# Design review: a minibinder against rat S100-A6

The surface under review on rat S100-A6, a calcium-binding protein, consisted of helices and adjoining loops bearing both nonpolar and charged side chains. The binder was a helical miniprotein of 63 residues.

Target sequence: MACPLDQAIGLLVAIFHKYSGKEGDKHTLSKKELKELIQKELTIGAKLQDAEIARLMDDLDRNKDQEVNFQEYVAFLGALALIYNEALK

Starting binder: SMELERLERKYRELAEEKERYLERLRRVGEEGEEGERLKRIIIALGIRMAITAIEIRRLEAEQ

Co-folded model of the target and the binder:
């Protein structure tokens, strides 16, 4: 059986592709796909309004092409991990 | 660099905005509909600050 950390990494990769594979460029997340991912896969995402998600998207989208690549998605998850780590104290 | 300076300014602006919402939360109180709304906004600003900080560290490592 794979180690729990390997399983967690595999899951976050799988979730990215679950949403990026729905439409358009299958290697990036559109604004719509990212919104869906945040709202459906994260407890905090169900509580955020569309405007808040849009601002998060703007911050993640470094090259301003309205798409989020895997590297930017990982940066977002890193930010969440930092927030969760502070909450567990 | 110009990009690093831009991100540092963005980080400070987000921090200032977050502090303004924290002051408002202290006045309104944490309970009730407005308190819950303010907490969500504050959390979202915290996430944006963390994203910005990660990018700053990445660019610093490239120098």
């Amino acid at each position: 059986m794979a180690c729990p950390l390997d399983q967690a990494i595999g899951l976050l990769v799988a979730i990215f592709h679950k949403y990026s594979g729905k439409e358009g460029d299958k290697h990036t997340l559109s604004k719509k796909e990212l919104k869906e991912l945040i709202q459906k896969e994260l407890t905090i995402g169900a509580k955020l309004q569309d405007a808040e998600i849009a601002r998060l998207m703007d911050d993640l989208d470094r090259n301003k092409d309205q798409e989020v690549n895997f590297q930017e998605y990982v940066a977002f998850l890193g930010a969440l991990a930092l927030i969760y780590n502070e909450a567990l104290k | 660099s110009m990009e690093l300076e831009r991100l540092e300014r963005k980080y400070r602006e987000l921090a200032e905005e977050k502090e303004r919402y924290l002051e408002r939360l202290r006045r309104v109180g944490e309970e009730g509909e407005e308190g819950e709304r303010l907490k969500r906004i504050i959390i979202a600003l915290g996430i944006r600050m963390a994203i910005t900080a990660i990018e700053i560290r990445r660019l610093e490592a490239e120098q």

All structures and outcomes here were computed, and none was confirmed by experiment. Each trial made replacements in the baseline, the best binder up to that point; replaced residues always belong to the binder.

## The helix 2 face and neighboring helix 1

Trial 1 put alanine in place of Arg40 and glutamate in place of Arg48, and was neutral for predicted affinity. Neither this variant nor the starting design could be placed reliably on the target, leaving no contacts to compare.

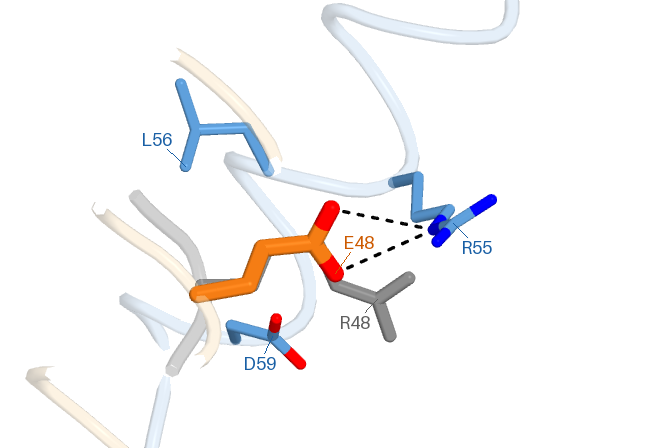
Glutamate in place of Arg48 beside target Arg55, Leu56 and Asp59, with the old side chain gray, the new one orange and target residues blue. These views use one predicted model apiece and draw its polar contacts as dashes; only those that persist from model to model count as bonds in the text.

Trial 2, with isoleucine in place of Lys10, lysine in place of Ala15 and tryptophan in place of Glu55, made predicted binding neither tighter nor looser. The binder's position remained uncertain.

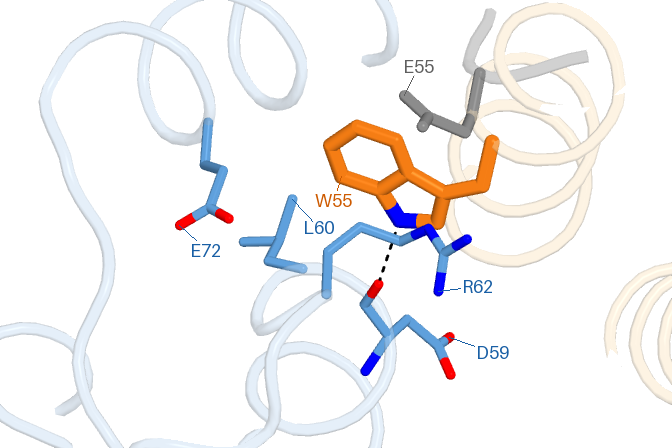
Tryptophan in place of Glu55, near target Asp59, Leu60, Arg62 and Glu72.

Trial 3 evaluated histidine in place of Ile41, isoleucine in place of Ala44 and phenylalanine in place of Arg58, which neither helped nor hurt modelled binding. Again no dependable complex emerged, and the starting design stayed the baseline.

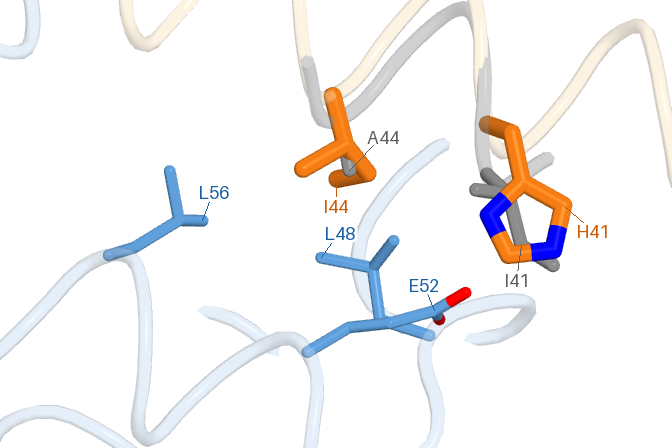
Isoleucine in place of Ala44 and histidine in place of Ile41, near target Leu48, Glu52 and Leu56.

With histidine in place of Lys10, phenylalanine in place of Ala44 and valine in place of Ile51, the modelled complex of trial 4 seemed more tightly bound. The binder now had a defined position, with its Phe44 against target Ile38, Ile44, Leu48 and Leu56. Its His10 hydrogen-bonded to target Asp59, and its Val51 met target Leu60. Filling a nonpolar pocket plausibly helped, though no replacement was tested alone. All three were carried forward.

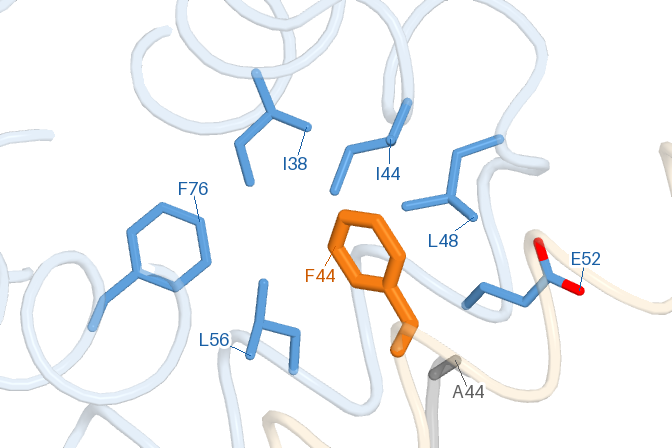
Phenylalanine in place of Ala44, among target Ile38, Ile44, Leu48, Leu56 and Phe76.

## The nonpolar center and its borders

In trial 5, incorporating glutamate in place of Arg9, alanine in place of Gly46 and alanine in place of Ile47 left expected affinity about the same, and the baseline stood. Binder position 9 made no lasting contact either way. The binder's Ala47 only grazed target Phe76 and Leu80, where isoleucine had packed, but its Ala46 settled against target Ile83 and its Phe44 reached target Gly45 and Phe76, perhaps compensating.

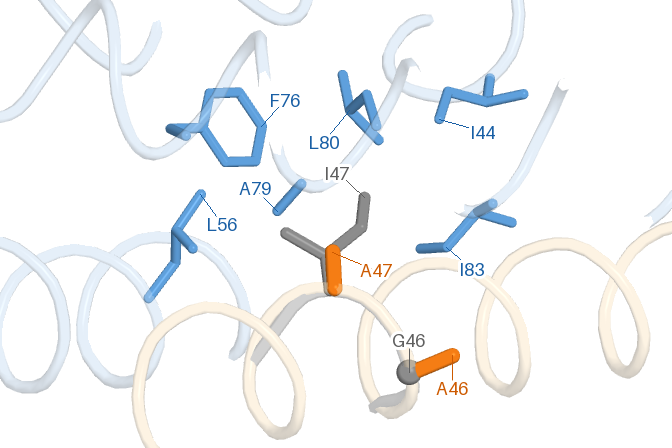
Alanine in place of both Ile47 and Gly46, near target Phe76, Ala79, Leu80 and Ile83.

Once trial 6 put leucine in place of His10, alanine in place of Phe44 and valine in place of Ile47, the binder was predicted to bind far more loosely. It no longer docked convincingly. Losing both the hydrogen bond to target Asp59 and the pocket-filling ring was a likely cause, though the effects could not be separated.

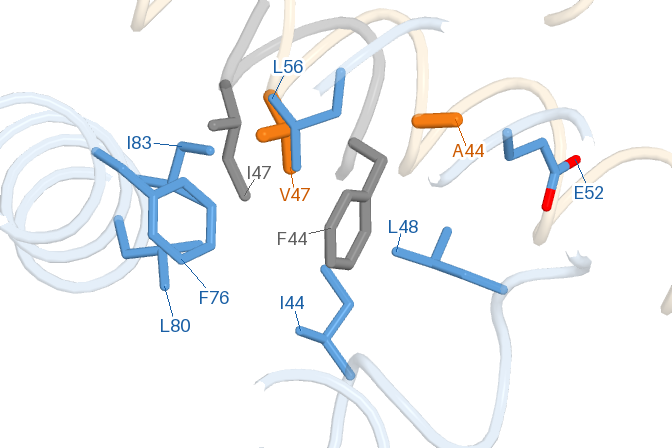
Valine in place of Ile47 and alanine in place of Phe44, near target Leu48, Leu56, Phe76 and Leu80.

The trial 7 replacement, methionine in place of Ile54, enhanced predicted affinity and was kept. Isoleucine had made no consistent contact, whereas methionine lay against target Ala75 and Ala79. Its longer, flexible chain probably bridged the gap to these small residues.

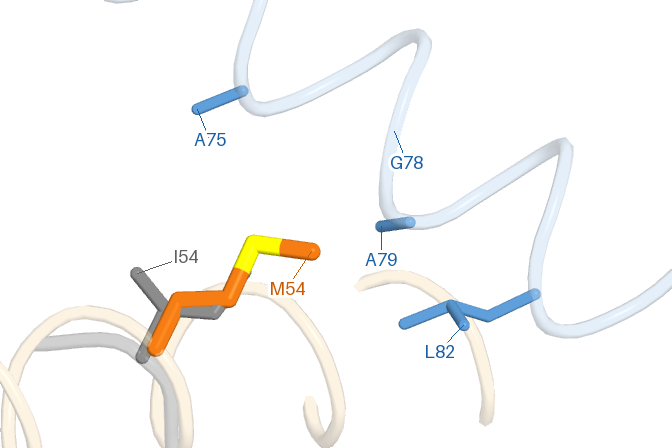
Methionine in place of Ile54, near target Ala75, Gly78, Ala79 and Leu82.

Trial 8, with tyrosine in place of Arg40, lysine in place of Ile41 and methionine in place of Arg48, gave a looser predicted binder than the baseline. Tyrosine kept the contact with target Lys47, and lysine formed a salt bridge with target Glu52. Uncharged methionine, however, gave up the salt bridge to target Asp59 and the packing against target Leu56. The binder's Phe44 also shifted from target Ile44 and Leu56 toward charged residues. These losses apparently outweighed the gains.

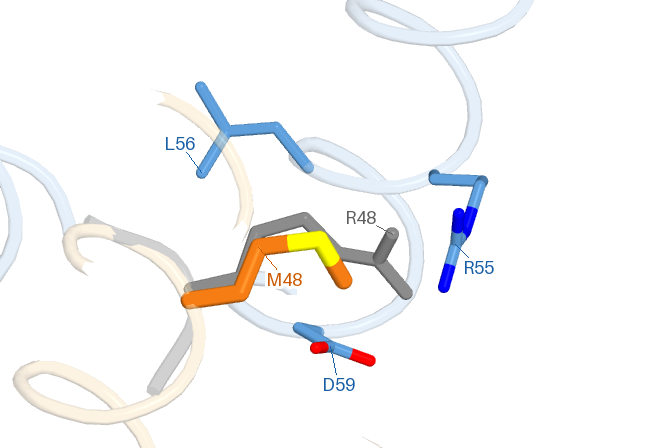
Methionine in place of Arg48, near target Arg55, Leu56 and Asp59.

Trial 9 evaluated alanine in place of Ile47 and tyrosine in place of Glu55, which hurt computed binding. Alanine retained target Phe76 but lost Leu80. Tyrosine traded a salt bridge with target Arg62 for a hydrogen bond to the backbone of target Leu60. Since Ala47 had been tolerated in trial 5, tyrosine may have been the costlier replacement, although the accompanying changes differed.

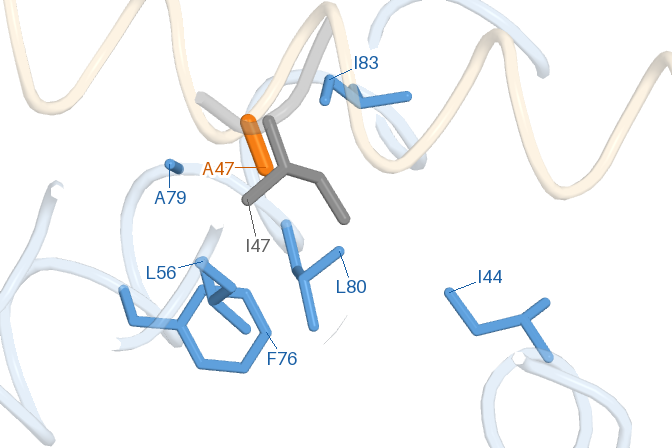
Alanine in place of Ile47, near target Phe76, Ala79, Leu80 and Ile83.

With valine in place of Ile47 and isoleucine in place of Ala50, the modelled complex of trial 10 appeared more tightly bound. Valine kept target Phe76 and Leu80 while adding Ala79 and Ile83. Isoleucine reached beyond target Ala79 to Leu82 and Ile83. The pair probably covered this nonpolar helix more fully, even though binder Met54 slipped off target Ala79. Both joined the baseline.

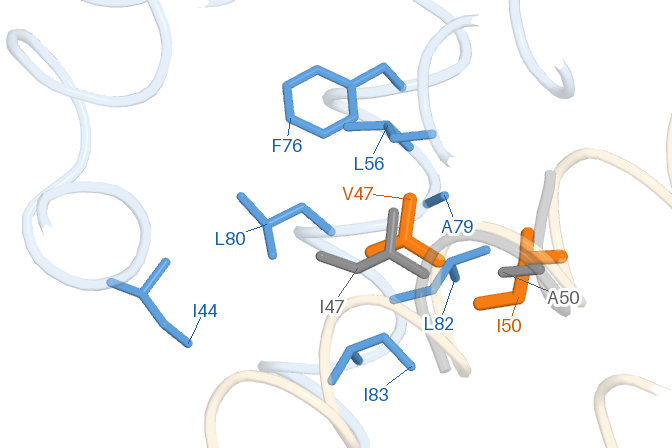
Valine in place of Ile47 and isoleucine in place of Ala50, near target Phe76, Ala79, Leu80, Leu82 and Ile83.

## The charged rim

In trial 11, incorporating leucine in place of His10, alanine in place of Gly46 and isoleucine in place of Met54 sharply reduced expected affinity. No reliable binding arrangement survived. Binder Gly46 and Met54 had only brushed the target, and both their replacements had appeared in well-placed designs. Suspicion therefore fell on the leucine, shared with trial 6, whose side chain could not hydrogen-bond to target Asp59.

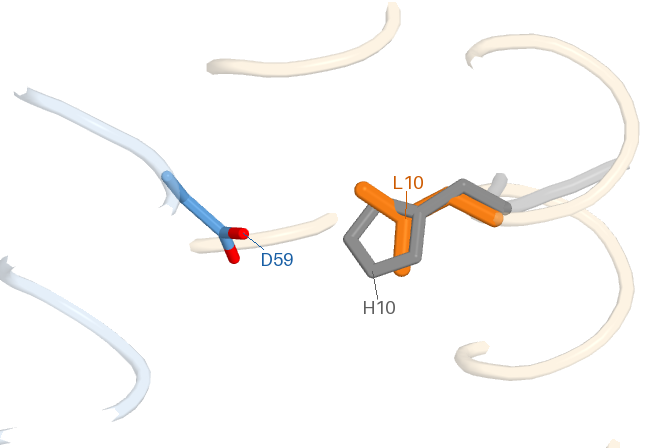
Leucine in place of His10, beside target Asp59.

Once trial 12 put alanine in place of Arg40, the binder was predicted to bind more tightly. Alanine lost target Ile44 but still touched target Lys47. Nearby, binder Glu36 came against that lysine, while binder Arg37 hydrogen-bonded to its backbone and met target Gln49. Removing a bulky positive side chain beside a lysine may have let these neighbors approach. The alanine was retained.

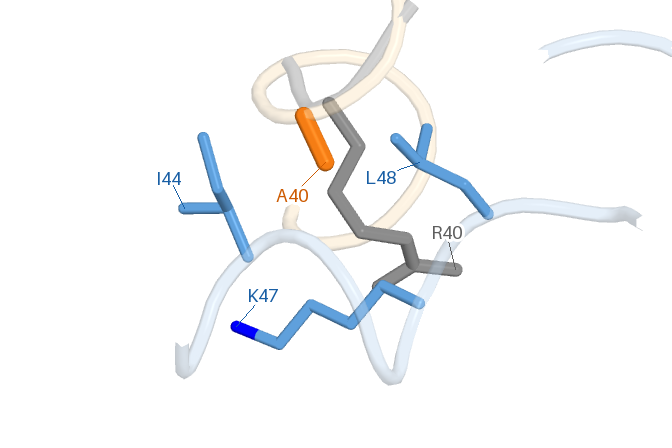
Alanine in place of Arg40, near target Ile44, Lys47 and Leu48.

The trial 13 replacements, leucine in place of Gly46, lysine in place of Arg48 and tyrosine in place of Glu55, greatly reduced predicted affinity. Leucine gained packing against target Ile83, but lysine lost the salt bridge to target Asp59 and the contact with Leu56, while remaining near the target's positive Arg55. Tyrosine again gave up the bridge to target Arg62. Losing both pairings plausibly did the damage, despite a new one between binder Glu3 and target Arg62.

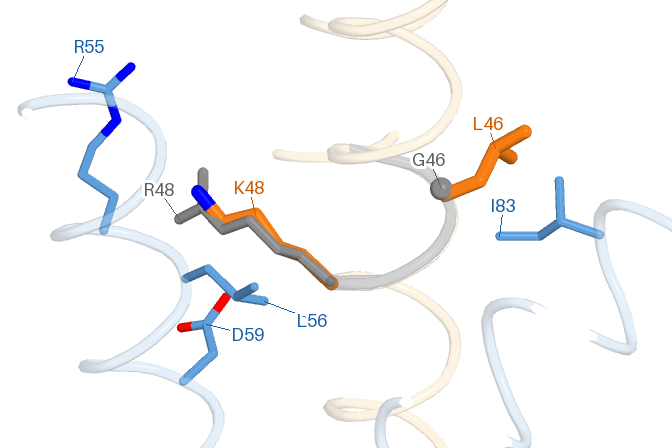
Lysine in place of Arg48 and leucine in place of Gly46, near target Arg55, Leu56, Asp59 and Ile83.

Trial 14, with glutamine in place of Ile41, made predicted binding slightly looser. Glutamine preserved the contact with target Glu52 and added a hydrogen bond, but binder Glu36 and Arg37 lost their hold around target Lys47 and Gln49. The new bond apparently did not quite repay that loss.

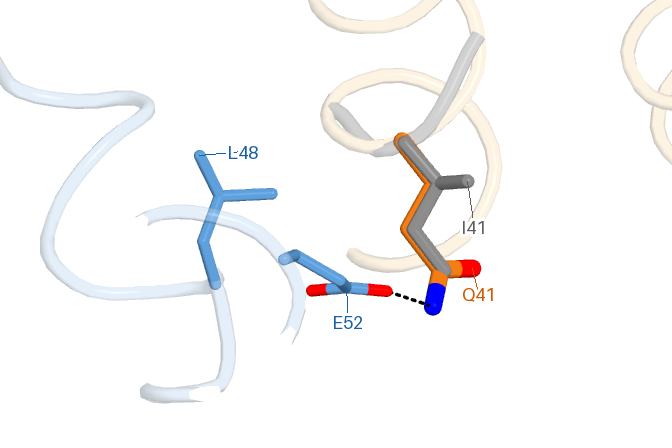
Glutamine in place of Ile41, near target Leu48 and Glu52.

## The pocket around target Leu56 and Phe76

Trial 15 evaluated arginine in place of Glu16, leucine in place of Phe44 and isoleucine in place of Val51, which helped modelled binding. Binder position 16 stayed without steady contact. Leucine kept target Leu48 and Leu56 and added Glu52, while losing Ile38, Ile44 and Phe76. Isoleucine extended from target Leu60 to Asp59 and Ala75. Binder Ala40 and Ile43 also reached target Leu48 and Tyr84, respectively, suggesting a more evenly seated helix. All three replacements were kept, with their individual contributions unresolved.

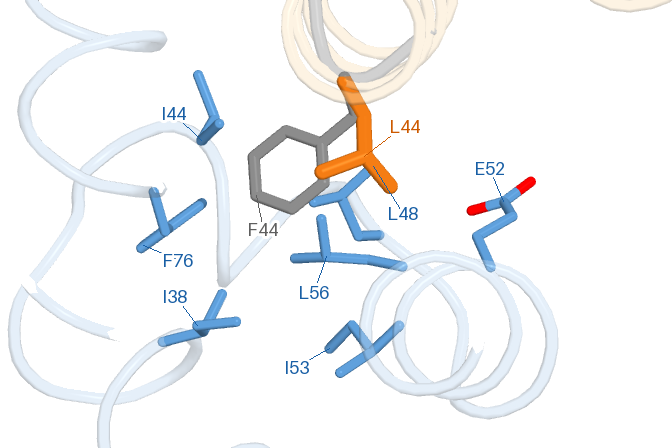
Leucine in place of Phe44, among target Ile38, Ile44, Leu48, Glu52, Leu56 and Phe76.

With alanine in place of both Gly46 and Val47, the modelled complex of trial 16 seemed about as tightly bound, and the baseline stood. Binder Ala47 kept target Phe76 but lost Ala79 and Leu80. Binder Ala46 and Ile51 gained packing against target Ile83 and Phe76, respectively, possibly offsetting the loss much as in trial 5.

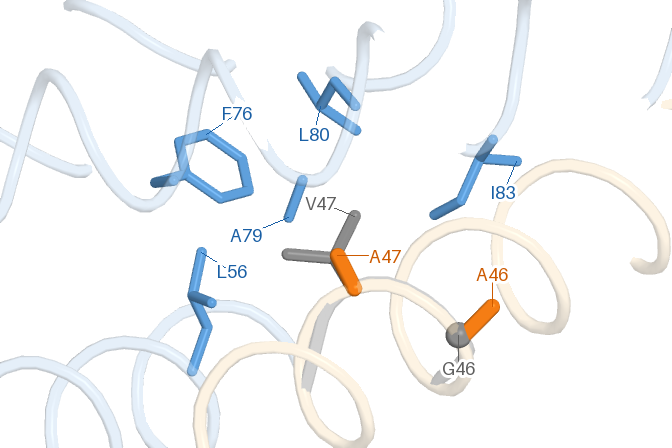
Alanine in place of both Val47 and Gly46, near target Phe76, Ala79, Leu80 and Ile83.

## The whole interface

The best design came from trial 15 and ranked far above the start, with a confidently predicted interface. It differed from the starting binder by His10, Arg16, Ala40, Leu44, Val47, Ile50 and Met54, position 51 having returned to isoleucine.

Final binder: SMELERLERHYRELAREKERYLERLRRVGEEGEEGERLKAIIILLGVRMIITAMEIRRLEAEQ

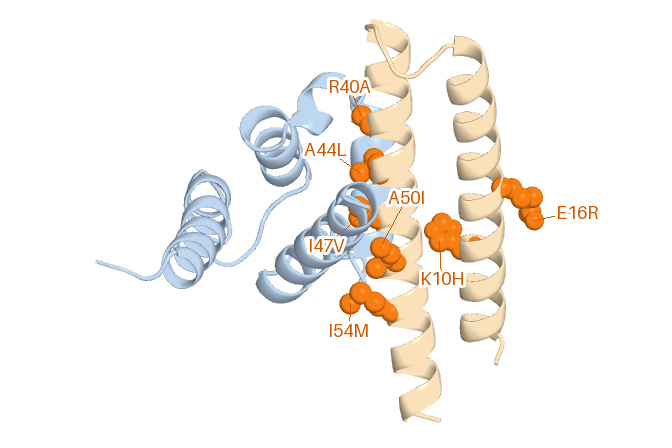
The final complex, with the target pale blue, the binder pale orange and side chains that differ from the start as orange spheres.

The predictions favored a nonpolar stripe along binder helix 2. Leucine or phenylalanine at position 44 suited the pocket at target Leu48 and Leu56. The binder's branched Ile43, Val47, Ile50 and Ile51 covered target Ile44, Leu60 and the helix face from Ala75 to Tyr84. At the stripe's ends, the models preferred a small residue at 40, isoleucine slightly over glutamine at 41, and methionine at 54, although its contacts later faded.

Around that stripe, they favored specific polar partners: binder His10 and Arg48 for target Asp59, binder Glu55 for target Arg62, and binder Arg37 for target Lys47, Gln49 and Glu52. They argued against leucine at binder position 10, alanine at 44, methionine or lysine at 48, and tyrosine at 55, though each of these warnings rested on trials with several replacements.